Designing a minibinder against a DUF1330 domain-containing protein

The target is a DUF1330 domain-containing protein from Pseudomonadota.

Target sequence: MYVMLTQKLSKGFKSWKAMAEANADKIKGFNGKILYAGSHAEDDNSMVVIMHYESKEGLMAFKNDEELTKARQEAGALTETTVLTILSDDALMDFPS

Starting binder: GVPMLPDHLKDFVDMFEKAEKALKRKYPGIDKDEVVKKLEGAGTYEEALEVLLNVVKKNIPEGSPAAQYYSNQFRDLAQVLKVDALNQ

Predicted starting complex, target first:
Amino acid sequence: MYVMLTQKLSKGFKSWKAMAEANADKIKGFNGKILYAGSHAEDDNSMVVIMHYESKEGLMAFKNDEELTKARQEAGALTETTVLTILSDDALMDFPS
Amino acid sequence: GVPMLPDHLKDFVDMFEKAEKALKRKYPGIDKDEVVKKLEGAGTYEEALEVLLNVVKKNIPEGSPAAQYYSNQFRDLAQVLKVDALNQ
């Protein structure tokens, strides 16, 4: 299950990136992977993440985890602004390789 | 609307109960048993989502960060479950 997450930040992308790196084991525990994460070139407080979860249960566990949600908020994620979009399973990545 | 799979009803109830537990200190007055009964009567993902969005509309100040957060959480759940159902 591929998902796109967009959100606003209060502390820039470097802070969010450090939080994501510090929580790698929890993301792995949800059977999730970050395929890309970055801010807008002209707005470091606008972020896009492309993720893959092996199942809906892992994606819902990510969304429902209170500790990770708190960590994201402390790193500057404005979680009220989060937009999640489910993407198609057929994907083109790392092309051309 | 897309007919709801019986197993997905539990996911709506669980999300609502978690939200109600988090909200009840600041926003008392959510009738938990009434909302669960309405969810159990929903036949589509759109109907279940409408039940939960109505909880937000009735109990949380419009335009507040909490109203935005929980409305988005409920819309995301409905989207995830609907896509899962379409992939069955």

Every structure and binding outcome here is a computed prediction, not a measurement.

1. The binder's Y69 rests against target T79 and E80, while its Q79 hydrogen-bonds to the backbone of target L84 and I86. After Y69D/Q79V, how well does it bind? Less well than before, by prediction. No reliable pose emerges. Losing the ring or the amide could be responsible, and the starting design remains the current lead.

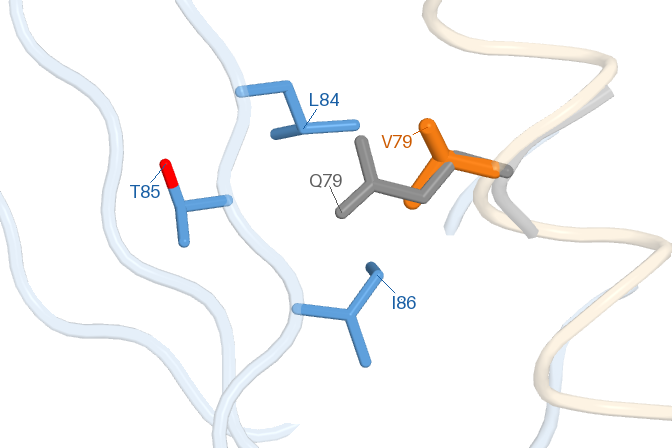
Q79V beside target L84, T85 and I86, with the old side chain gray, the new one orange and target residues blue. Throughout, dashed lines are the polar contacts of just the one model drawn; the text counts only contacts that most of the models share.

2. Binder N72 hydrogen-bonds to the backbone of target E80, and binder N87 grazes target D89. Say we introduce N72L/N87A: gain, loss or no real change? A predicted loss. The binder's placement is uncertain. Leucine's side chain cannot hydrogen-bond, which may matter, though the substitutions cannot be separated.

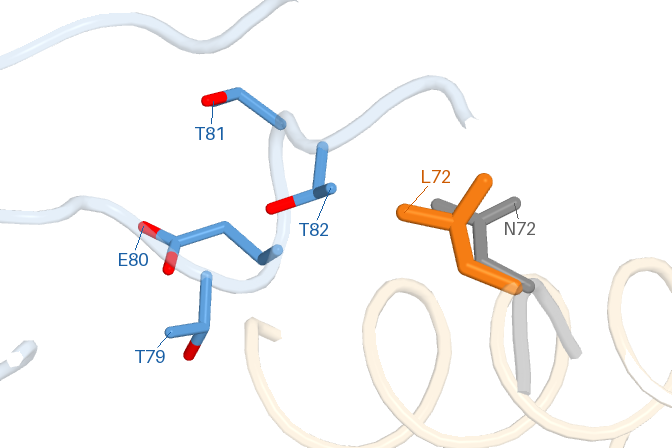
N72L near target T79, E80, T81 and T82.

3. Binder Y69 lies against target T79 and E80, and binder L81 against target K56. Would Y69Q/L81Q be expected to raise or lower binding? Lower it, most likely. Without a dependable model of the complex, we can only suspect that polar glutamines replace useful nonpolar surface.

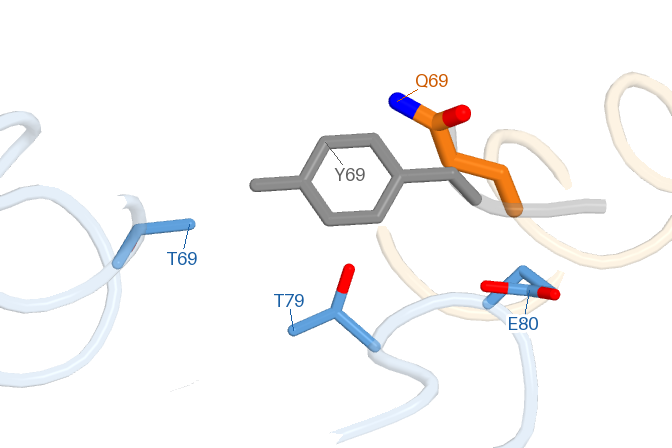
Y69Q with target T69, T79 and E80.

4. Binder H8 brushes target K56, and binder D84 sits against that same lysine. Would dropping H8Q/D84S from the panel mean missing a better binder? No, predicted binding declines. The new contacts cannot be placed reliably, but removing a negative charge beside a lysine is a plausible cost.

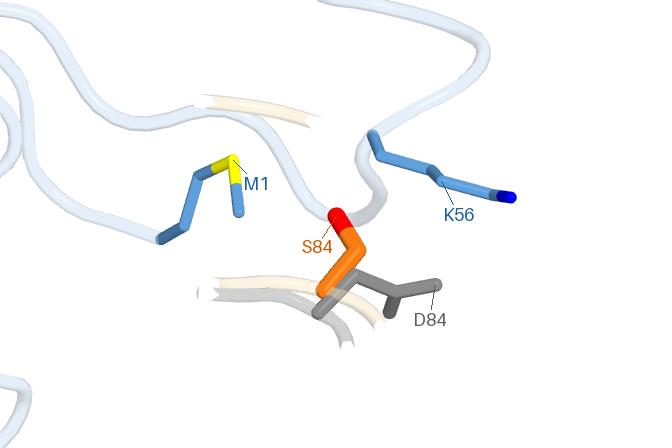
D84S near target M1 and K56.

5. Binder A19 has no lasting contact with the target, and binder N87 only skims target D89. Is A19Y/N87R a weaker or stronger partner? Far stronger, the prediction says, and it becomes the current lead. The arginine forms a salt bridge with target D89 and hydrogen-bonds to the backbone of target L87, while the tyrosine grazes target K63 and N64. Binder Q73 also gains a bond to the backbone of target K63. Anchoring the binder's fourth helix to an acidic loop may explain much, although either substitution could contribute.

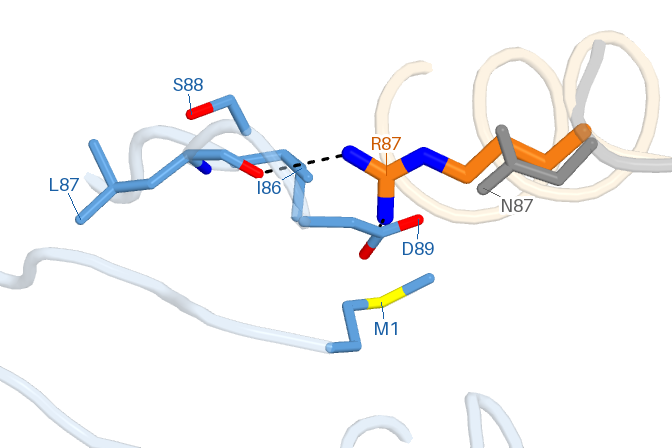
N87R beside target I86, L87, S88 and D89.

6. E17, in the binder's first helix, makes no sustained target contact. Is complex formation favoured or disfavoured by E17K? Neither, as modelled. The lysine also stays clear of the target, probably explaining why reversing the charge matters so little. The substitution is not kept.

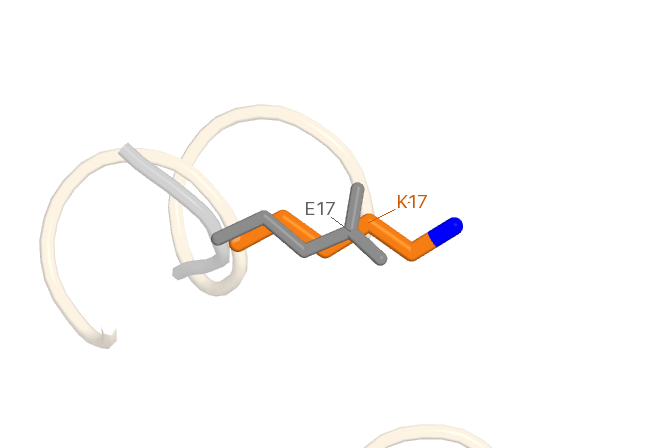
E17K, with no target residue close enough to draw.

7. Binder H8 lightly touches target K56, and binder R87 holds target L87 and D89. After H8L/R87N, how well does this candidate bind? Far less well, by prediction. The leucine makes no lasting contact, the asparagine scarcely reaches target D89, and binder Q79 loses its bonds to the target backbone. Binder Y19 is still present, which suggests that the arginine mattered in the earlier gain, though H8L clouds the comparison.

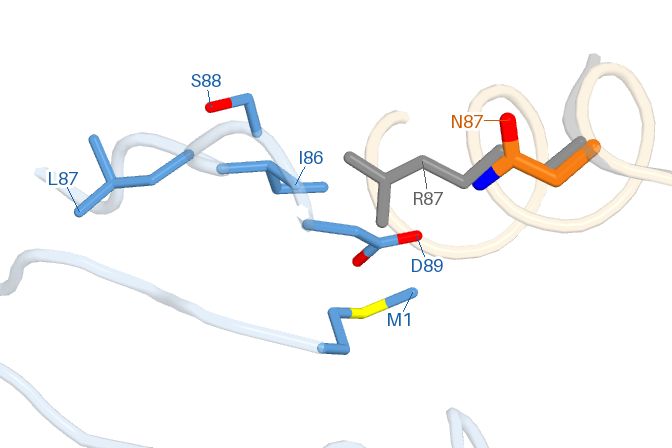
R87N beside target I86, L87, S88 and D89.

8. Binder V80 nestles against target K56, L59 and M60, and binder D84 now forms a salt bridge with that lysine. Say we introduce V80F/D84W: gain, loss or no real change? A large predicted loss. The phenylalanine reaches target V3, L59, K63, L84 and I86, and the tryptophan meets target M1, S55 and K56. Yet the salt bridge disappears, along with hydrogen bonds from binder Q73 and Q79 to the target backbone. Added bulk seemingly disturbs the fit.

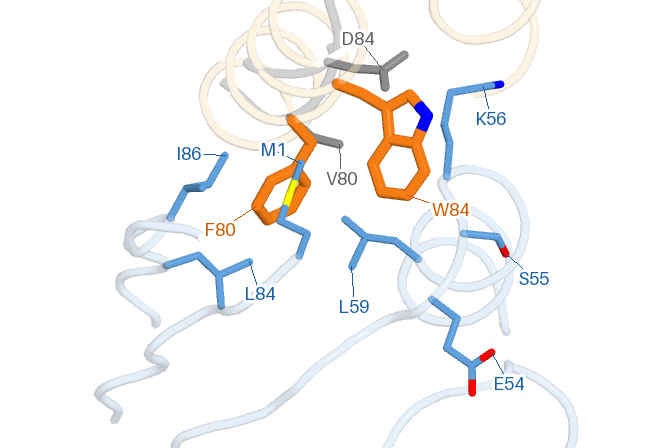
V80F/D84W among target M1, S55, K56, L59, L84 and I86.

9. Now take binder V80 alone, seated against the target helix at K56, L59 and M60. Would V80W be expected to raise or lower binding? Lower it sharply, most likely. No trustworthy pose results, but this isolated change suggests that a site suited to valine cannot accommodate so large a ring.

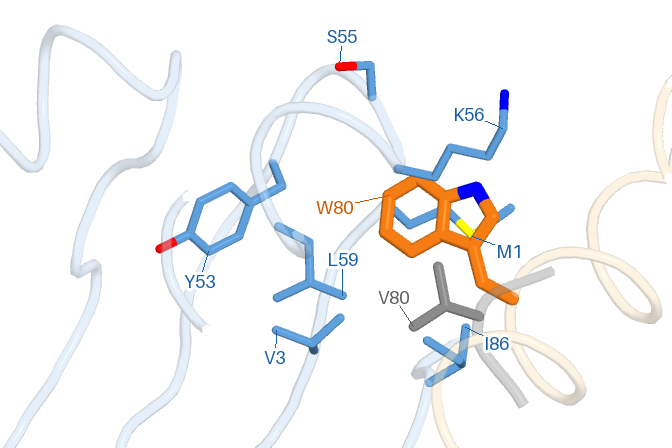
V80W among target V3, Y53, K56, L59 and I86.

10. Binder D84 pairs its charge with target K56. Would leaving out D84E mean missing a better binder? No, computed binding falls. Glutamate keeps the salt bridge, and binder K18 gains contact with target N64, so the contacts do not explain the decline. Perhaps the longer side chain costs more to hold in place.

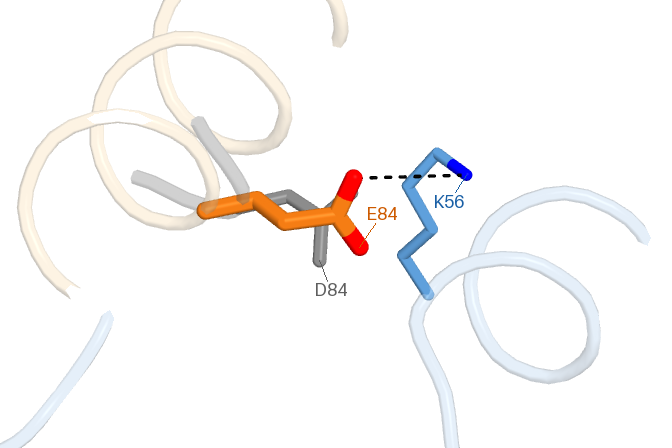
D84E beside target K56.

11. In the binder's fourth helix, P65 leans on target E80, while Y70 has no regular target contact. Is P65K/Y70W a weaker or stronger partner? Stronger, according to the prediction, and both substitutions join the current lead. The lysine still touches target E80, the tryptophan stays off the target, and binder Q79 loses its bond to target I86. Positive charge near the glutamate, or better packing within the binder, might help, but the contacts do not settle it.

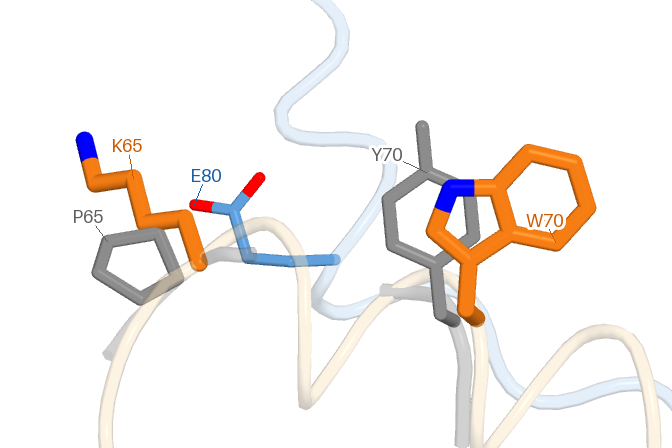
P65K/Y70W with target E80.

12. Return to binder D84 and its salt bridge with target K56. Is complex formation favoured or disfavoured by D84I? Strongly disfavoured, as modelled. Isoleucine touches target M1 and K56 but offers no charge, and a new bridge from binder K65 to target E80 does not rescue it. Together with D84E, this suggests that both charge and short reach matter here.

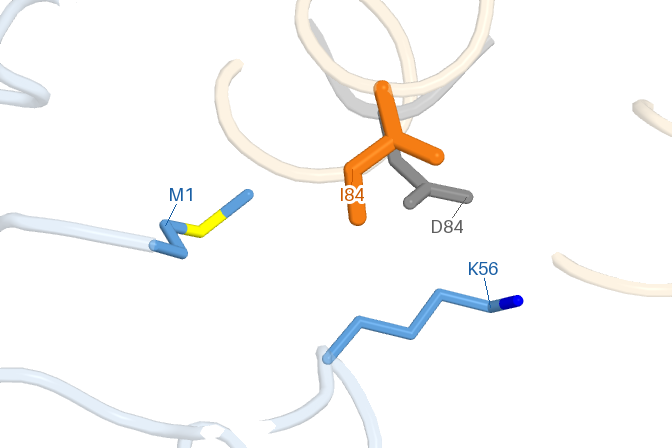
D84I near target M1 and K56.

13. Binder M15 rests on target M60, while binder Q79 bonds to the backbone of target L84 and touches target I86. After M15L/Q79Y, how well does this candidate bind? About as well as before, by prediction, so the current lead stands. The leucine only brushes target M60 and N64. The tyrosine lies along target T85 and I86, bonding to the latter's backbone. One grip on this strand may replace another, or the substitutions may offset each other.

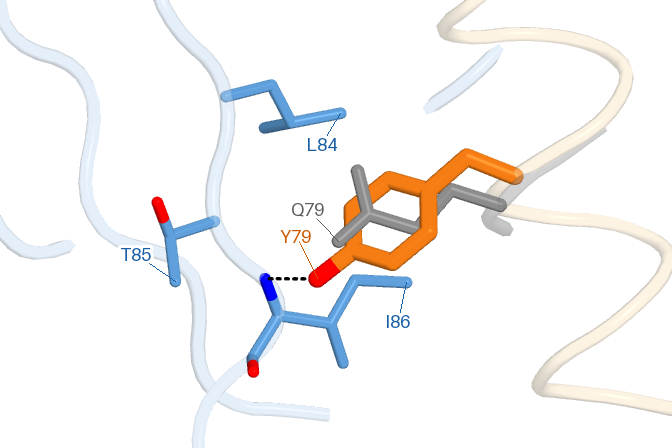
Q79Y alongside target L84, T85 and I86.

14. Binder R25 forms a salt bridge with target E66, and binder Q73 hydrogen-bonds to target K63. Say we introduce R25A/Q73F: gain, loss or no real change? A large computed loss. The alanine loses touch with the target, while the phenylalanine lies against target M60, K63 and N64 without hydrogen bonding. Nonpolar contact seems a poor exchange for these polar links, though neither substitution can be singled out.

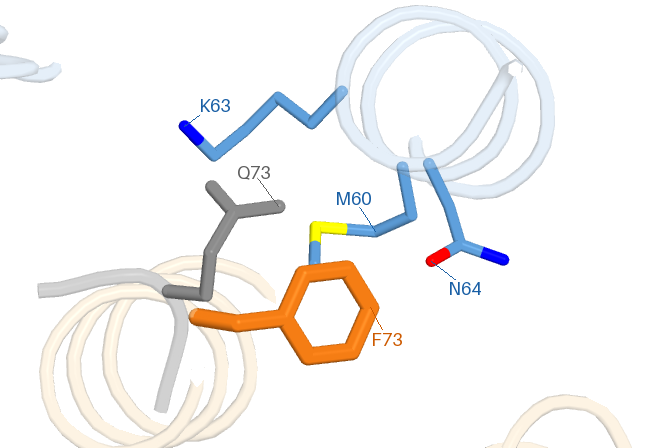
Q73F beside target M60, K63 and N64.

15. Binder L81 presses against target K56. Relative to the current lead, would L81M be expected to raise or lower binding? Raise it, most likely, and it is carried forward. Methionine keeps the same partner, and binder A22 gains contact with target E66. A flexible, unbranched side chain may fit better along the lysine's hydrocarbon stem.

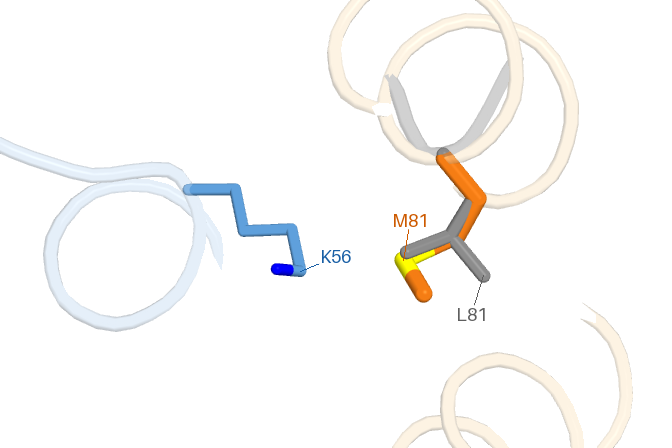
L81M beside target K56.

16. Binder K24 has no persistent target contact, while binder D76 forms a salt bridge with target K63. Would dropping K24F/D76S mean missing a better binder? Yes, predicted binding improves, and this becomes the current lead. The phenylalanine stays off the target, and the serine fits against target K63 and L84. That lysine now pairs with binder E20, while binder D11 pairs with target K56. The smaller serine may let the charges rearrange, although K24F could contribute from within the binder.

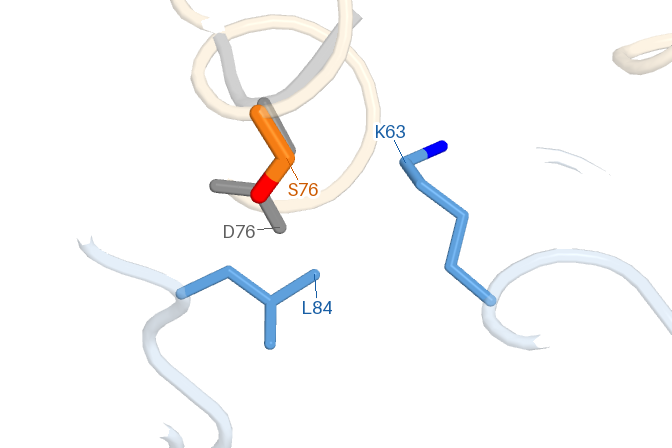
D76S with target K63 and L84.

17. Binder V83 sits against I86 on the target strand. Is V83N a weaker or stronger partner? Far weaker, the prediction says. Asparagine still touches that isoleucine, but binder V80 loses contact with it, and binder R87 loses its bond to target L87. A polar amide probably suits this hydrophobic spot poorly and unsettles its neighbours.

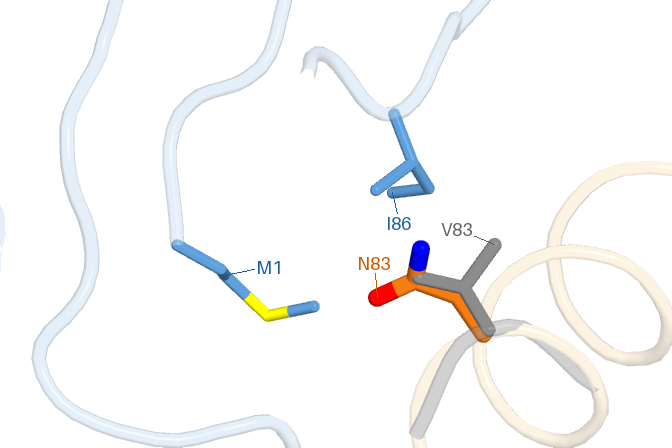
V83N near target M1 and I86.

18. Binder R87 bonds to the backbone of target L87 and pairs with target D89. Is complex formation favoured or disfavoured by R87M? Disfavoured, as computed. Methionine still reaches target D89 but makes neither the salt bridge nor the hydrogen bond, suggesting that length alone cannot replace arginine's charged tip.

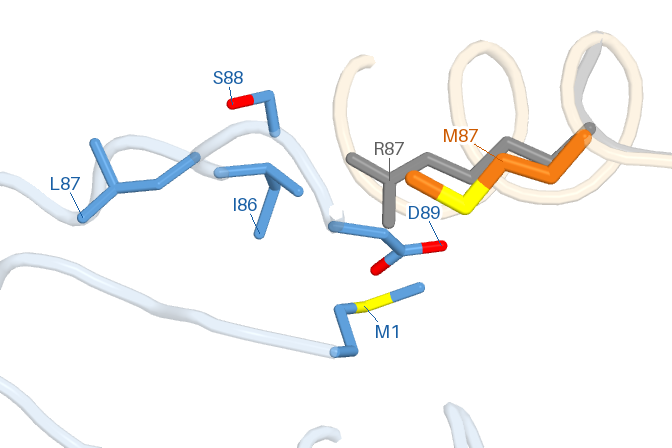
R87M beside target I86, L87, S88 and D89.

19. Start again from binder R87, linked to target L87 and D89. After R87Y, how well does this candidate bind? Far less well, by prediction. Tyrosine keeps the backbone bond and covers target I86, S88 and D89, but the salt bridge is gone, and binder Q79 and V80 no longer nestle against target I86. The rigid ring probably adds a poor fit to the cost of losing the charge.

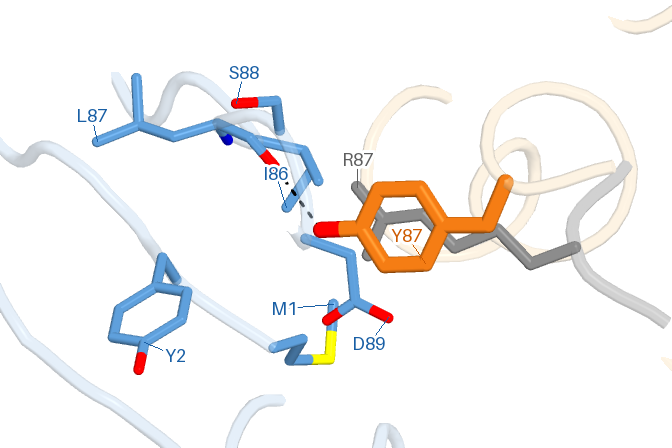
R87Y beside target I86, L87, S88 and D89.

The best design overall is candidate 16, which carries A19Y/K24F/P65K/Y70W/D76S/L81M/N87R. It has a confidently modelled interface and is predicted to bind far better than the starting binder.

Final binder: GVPMLPDHLKDFVDMFEKYEKALFRKYPGIDKDEVVKKLEGAGTYEEALEVLLNVVKKNIPEGSKAAQYWSNQFRSLAQVMKVDALRQ

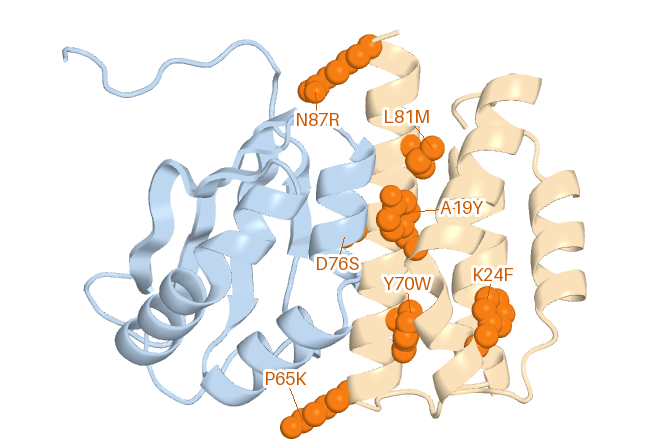
The whole final complex, with the target pale blue, the binder pale orange and side chains that differ from the start as orange spheres.

So what does this target want? The predictions favour an interface carried by the binder's fourth helix, with modest hydrophobic side chains at its centre: V80 against target L59, M60 and I86, V83 against target I86, and M81 along target K56. Beside these they favour matched charges, with a short aspartate at binder position 84 for target K56 and an arginine at 87 for target D89.

Evidence from paired substitutions is less direct. It supports keeping binder Y69 against target T79 and E80, the hydrogen bonds of binder N72 and Q73, and a side chain at 79 that can bond to the target strand's backbone. Serine serves at binder position 76, while the first helix supplies D11, E20 and R25 to pair with target K56, K63 and E66, respectively.

On the binder, the predictions argue against large rings at 80, a polar amide at 83, longer or uncharged residues at 84, and loss of the positive charge at 87. They also discourage adding bulk at the expense of well-placed salt bridges and hydrogen bonds.